The target was phage portal protein.

Target sequence: MTEELLKEAEVLVEESNEEEIEFDFLKEIELANDAGVTRTVYAPNIVPGRVYRKAISLQYQTRQRMYKNDGKGKYEKDEKGHYIPLEATEESELGLLELQEEFLVEYFNNQFTVEELRNGLDARKYQETLDHAYNSALGNPTVEVKKK

Starting binder sequence: SEEEINEVMDFVVDKVLEEGFSEKRIYFVFKKAAKLLAKYFGHSPSASFFIFQQFVFRLEDRQ

In silico complex, binder last:
Amino acid sequence: MTEELLKEAEVLVEESNEEEIEFDFLKEIELANDAGVTRTVYAPNIVPGRVYRKAISLQYQTRQRMYKNDGKGKYEKDEKGHYIPLEATEESELGLLELQEEFLVEYFNNQFTVEELRNGLDARKYQETLDHAYNSALGNPTVEVKKK
Amino acid sequence: SEEEINEVMDFVVDKVLEEGFSEKRIYFVFKKAAKLLAKYFGHSPSASFFIFQQFVFRLEDRQ
């Protein structure tokens, strides 16, 4: 298992050196109303610094909920030098999901509410869309979102 | 397992630094590797996102 996975990771790194990097920033989403009629909401043409700063904040809030820490930026490590993961709970996972949802709303300049997002965005695209907004705001490359 | 994940993550981070990849290419690799690890070890739709964050954090720790 681990040996096979390491070989797969090695191939992945080698192949990715040759791949063309794509930047496919999130430009729009479709939200359905209660009648199932969809509307298209467009992202602003720019990502304001305000939204960029919130993406950075989301990054740190995620770390604070993933790893044992003192709440002030110091993270505990085990004897092998690895950060110590916190146990995931329903509360912690839904709390992080809510932060991602709030970020997506901010990314779209508050053109819809979190409730409209929760009720209108296709659940099969939900996490992918949240991730896409985060990465778009930080200027990160798009990977395999359009491939299978 | 946690040990398997750590081993693969360390390998990937060390490899991209050894090869001298640009920051954008490093993040590209991290996203692909996070999807790979989520396939084997993830149990929620958010697994790939969290694993990507772990890669970024490990990279920062080495710099």

All structures and binding outcomes described here were computed, not measured.

## Mutant 1

As far as binding the target goes, combining F28M, K31R, F49L and E60N was predicted to be detrimental, so the starting design remained the current lead. In binder helix 2, F28 had rested against target S16, E19, I21, P141 and V143, but methionine kept only S16. K31R lost a hydrogen bond to the target's P141 backbone. In helix 3, F49L withdrew from target Y134, and E60N removed a salt bridge to target R63.

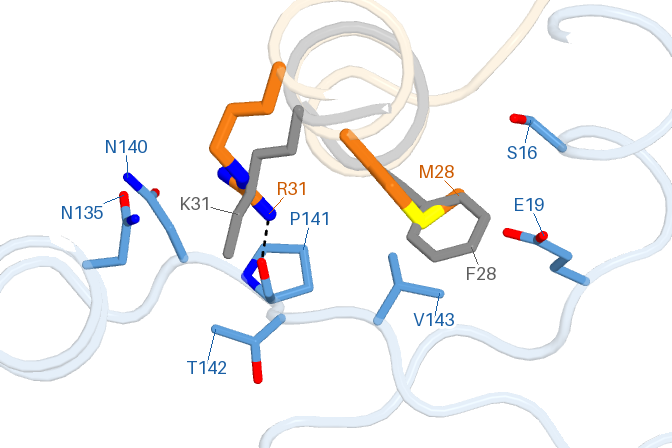
F28M and K31R near target S16, N135 and P141, with old side chains gray, new ones orange and target residues blue. Each close-up shows one of several predicted models, with close polar atoms joined by dashes; the text follows the consensus of the predictions, so the two can differ.

## Mutant 2

With N6Q, F11W and L36A, the modelled interaction was strongly disfavoured, and the mutant was dropped. Binder L36 had lain against L5, E8 and L12 of the target's first helix, whereas alanine only grazed L12. In binder helix 1, W11 merely kept the old partners, while Q6 added target Y67 and Y83. The lost hydrophobic packing may have outweighed that gain.

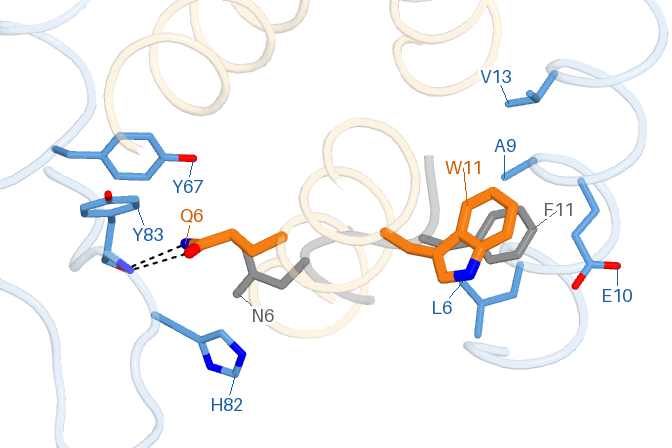
F11W and N6Q near target L6, A9, H82 and Y83.

## Mutant 3

F28H, K32R, F49I and F57L were predicted to make the design bind worse and were not kept. Binder R32 added salt bridges to target E15 and E144. However, H28 lost target S16 and V143, I49 left target Y134 for M66, and L57 lost target R63. The new charge pairs apparently could not replace the broad phenylalanine surfaces.

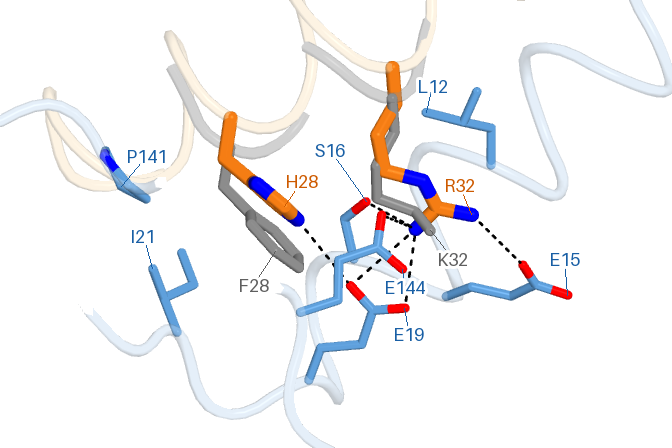
F28H and K32R beside target E15, E19, P141 and E144.

## Mutant 4

E2W, F28H and S46T seemed to leave predicted affinity lower, and the current lead stood. Binder W2 still touched target P85, and T46 exchanged target Q127 for L96. Histidine at binder position 28 hydrogen-bonded to target E19 but lost S16, P141 and V143, again suggesting that this site preferred a larger ring.

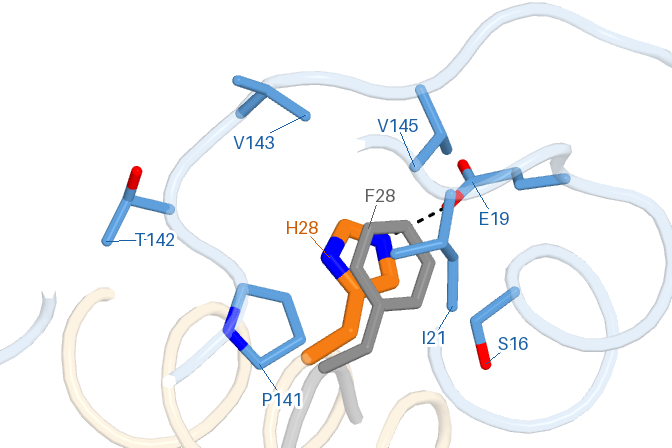
F28H among target S16, E19, I21 and P141.

## Mutant 5

V8L, K35Y, S46Y and F49S marked a large computed regression from the current lead. Binder S49 hydrogen-bonded to target D131 but gave up Q100 and Y134, plausibly leaving a gap where the ring had been. K35Y removed a hydrogen bond to the target's V143 backbone. New packing by binder L8 and Y46, against target A9 and M66 respectively, did not compensate.

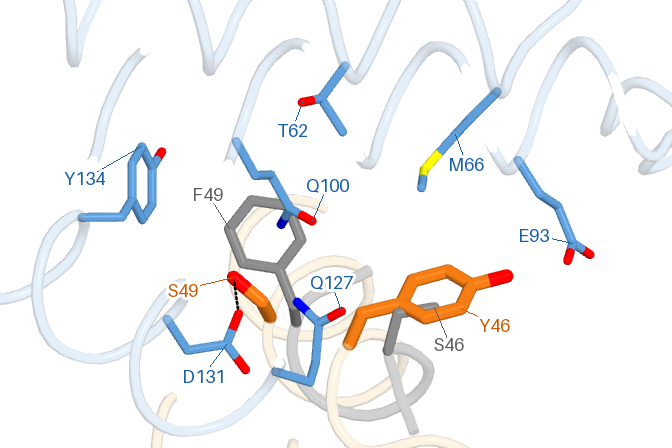
F49S and S46Y near target M66, Q100, D131 and Y134.

## Mutant 6

For predicted binding, V12W, V29L, K31Y and Q53Y were highly detrimental, and all were discarded. The mutant could not be placed reliably on the target, so its contacts were unknown. Previously, binder V12 and V29 had skimmed target V13, while K31 and Q53 had hydrogen-bonded to target P141 and Y134, respectively. Every replacement was bulkier, making crowding a possible cause.

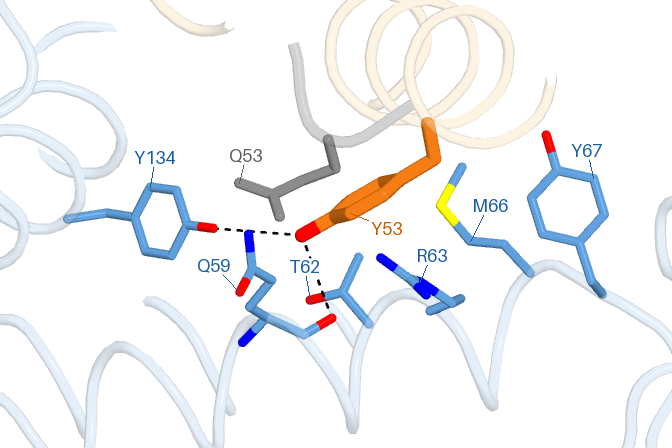
Q53Y with target Q59, T62 and Y134.

## Mutant 7

Under Y27W, K31L, K32E and F57Y, the computed interaction was disfavoured, leaving the current lead in place. K32E broke a salt bridge to target E19, putting an acid where a positive charge had been paired. K31L lost the backbone hydrogen bond to target P141. Binder W27 settled against target N140 and P141, while Y57 bonded to the target's Q59 backbone but lost Y75 and Y83.

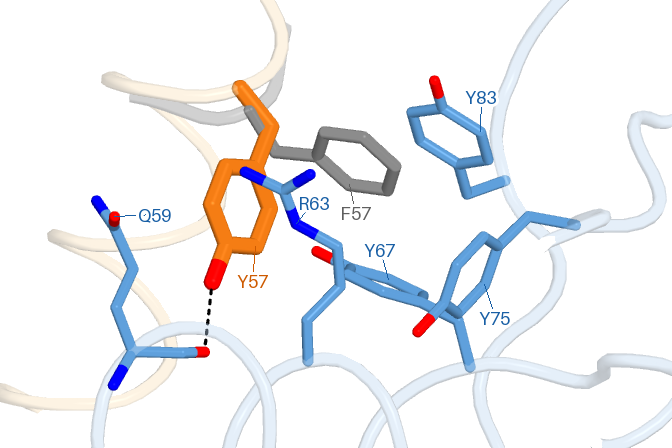
F57Y beside target Q59, R63, Y67 and Y83.

## Mutant 8

F28Y, S46Q and F50L were predicted to make the design bind better, and this mutant became the current lead. Binder Y28 preserved the phenylalanine's packing and added a hydrogen bond to target E19. In helix 3, the longer Q46 hydrogen-bonded to target Q100 and the E93 backbone, while L50 retained target M66 and L96. Adding polar bonds at little cost in packing probably helped, though no mutation was tested alone.

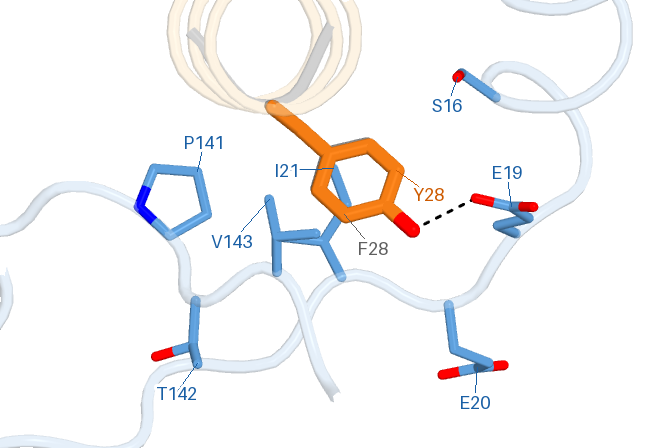
F28Y among target S16, E19, I21, P141 and V143.

## Mutant 9

E3R, F21N, R25M and S44D appeared to leave modelled affinity far lower and were rejected. Binder R25 had hydrogen-bonded to the backbone of target S16 and E19, which methionine's side chain could not do. In the binder's loops, D44 brought a like charge close to target E93, and N21 bonded to target N17 but lost V13. Binder R3 found no lasting partner.

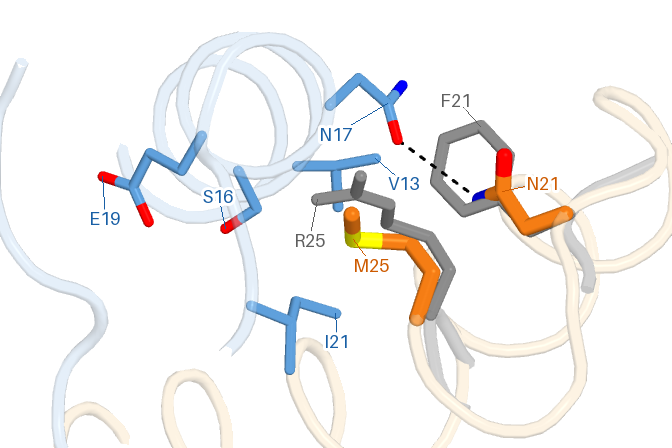
R25M and F21N near target V13, S16, N17 and E19.

## Mutant 10

I5K, H43L, Q46K and F52Y amounted to a predicted regression from the current lead. In a binder loop, H43L removed a hydrogen bond to target E93. Binder K46 gained a salt bridge to that glutamate but lost target Q100, and Y52 bonded to target N140. Binder position 5 had no stable contact before or after. These mixed exchanges did not clearly explain the decline.

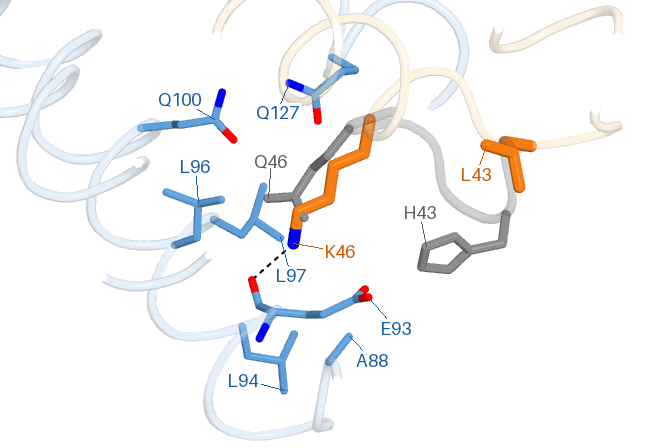
Q46K and H43L near target E93, Q100 and Q127.

## Mutant 11

As far as predicted binding went, E3L, L36F and Y40F were roughly neutral, and the current lead was retained. Binder F36 covered target L5, E8 and L12 as leucine had, and position 3 stayed marginal. Without its hydroxyl, binder residue 40 lost the hydrogen bond to target E8, a loss that was apparently minor or offset elsewhere.

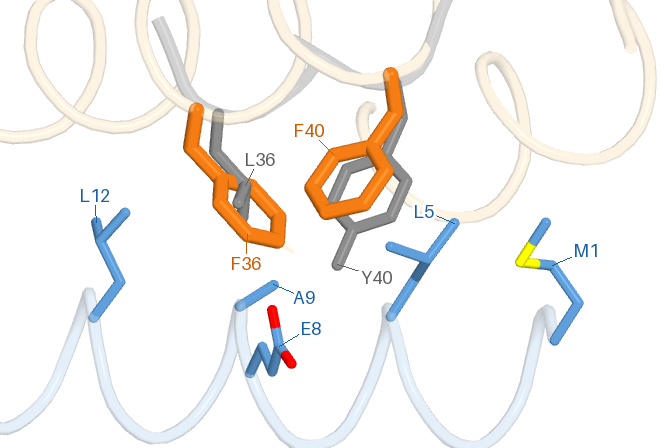
L36F and Y40F beside target L5, E8 and L12.

## Mutant 12

With E19L, K31Q, L36F and Q53I, the modelled interaction was favoured, and all were carried forward. Binder I53 surrendered a hydrogen bond to target Y134 but packed against Q59, T62 and Y134, suggesting that a nonpolar side chain suited this site. Binder F36 kept the leucine's partners, while L19 and Q31 only brushed target V13 and N135, respectively. No single mutation could be credited.

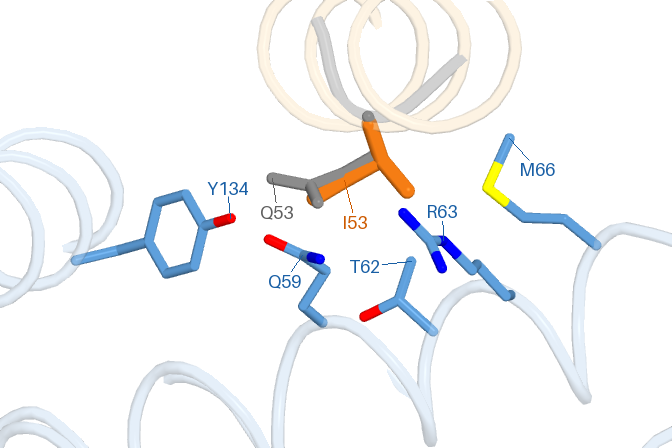
Q53I among target Q59, T62 and Y134.

## Mutant 13

F21M, Y40K, F55M and V56K made the design bind better in the prediction, and it became the current lead. Binder K40 formed a salt bridge with target E8 while still touching L5. In helix 3, K56 hydrogen-bonded to target Q59 and Y134, where valine had scarcely reached the surface. The long lysines were plausible contributors, since binder M21 lost target V13 and M55 made no persistent contact.

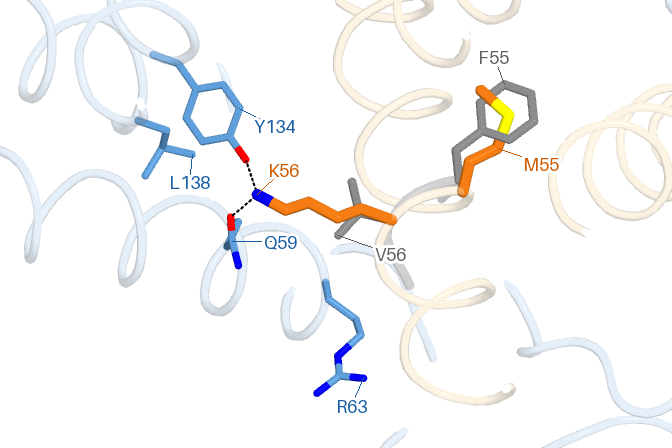
V56K and F55M near target Q59, R63 and Y134.

## Mutant 14

D10T, K32N, F49I and F52H seemed to leave computed affinity much lower, and none was adopted. D10T lost a hydrogen bond to target H82, and K32N traded the salt bridge with target E19 for a hydrogen bond to S16. Binder I49 and H52 both still touched target Y134, although I49 had shifted from target L58 and T62 toward L130 and D131. Lost polar pairing and altered packing may both have mattered.

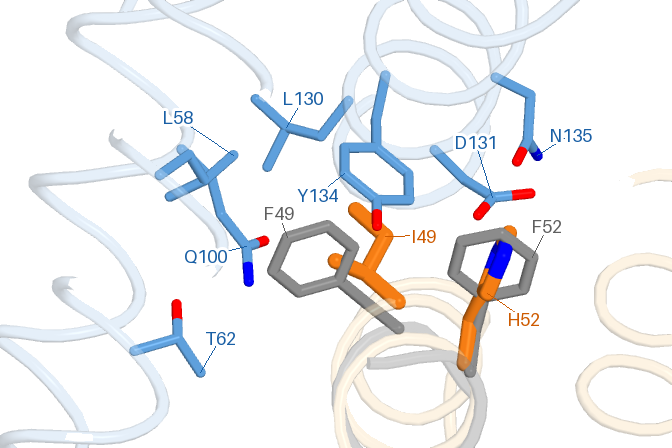
F49I and F52H near target L58, T62, D131 and Y134.

## Mutant 15

F11H, L19S, Y28N and Q31L were a predicted step back from the current lead. Binder N28 still hydrogen-bonded to target E19 but no longer reached V143, suggesting that the bond could not substitute for the ring. Q31L lost hydrogen bonds to target N135 and the P141 backbone. Binder H11 bonded to target E10 but lost A9, and S19 had no stable partner.

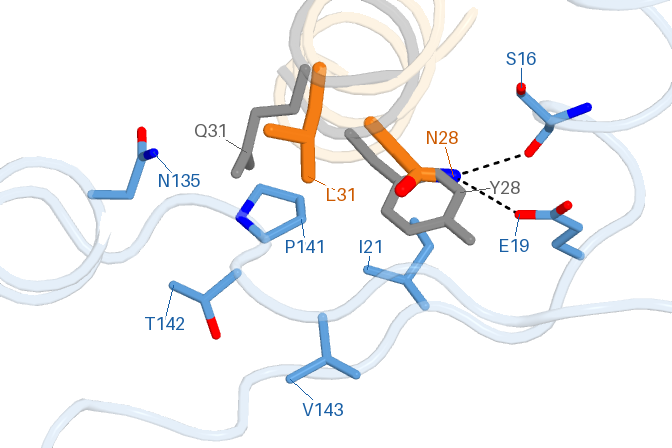
Y28N and Q31L near target E19, N135, P141 and V143.

## Mutant 16

In terms of modelled binding, F49Y, I53V and E60D were about neutral, so the current lead stayed. Binder Y49 retained target Q100 and Y134 and hydrogen-bonded to T62. That may have balanced the shorter V53, which left target Q59 and Y134 for T62, and D60, which lost a hydrogen bond to target Y60.

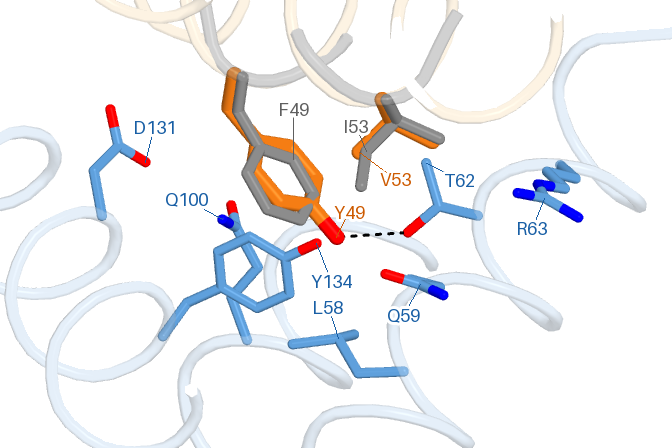
F49Y and I53V among target Q59, T62, Q100 and Y134.

## What the predictions favoured

Mutant 13, which also carried the mutations of mutants 8 and 12, was the best design and was predicted to bind far better than the start.

Final binder sequence: SEEEINEVMDFVVDKVLELGMSEKRIYYVFQKAAKFLAKKFGHSPQASFLIFIQMKFRLEDRQ

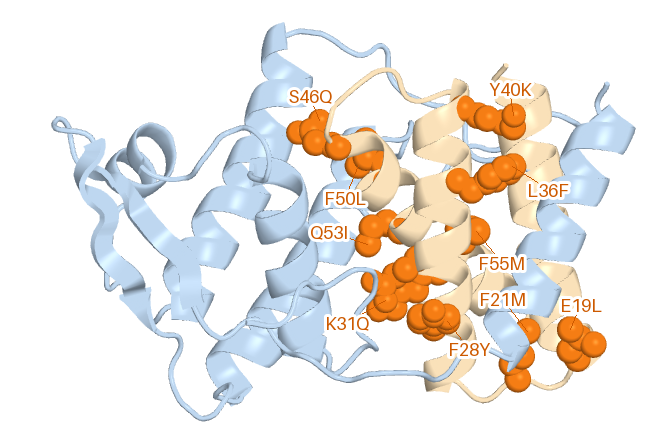
The final complex, with the target pale blue, the binder pale orange and side chains that differ from the start as orange spheres.

Because mutations came in groups, the preferences at individual positions remain inferences. The predictions favoured phenylalanine or tyrosine at binder position 28, against target I21, P141 and V143, and at position 49, against target Q100 and Y134. They also favoured substantial nonpolar side chains at binder positions 11 and 36, along the target's first helix, and isoleucine at 53.

Around this packing, the preferred binder residues were long and polar: R25 for the target's S16 and E19 backbone, K32 and K40 for target E19 and E8, Q46 for the target's E93 backbone, and K56 for target Q59 and Y134. The predictions argued against shrinking binder residues 28, 36 or 49, placing acids near target E19 or E93, and adding bulk at binder positions 12, 29, 31 and 53 together.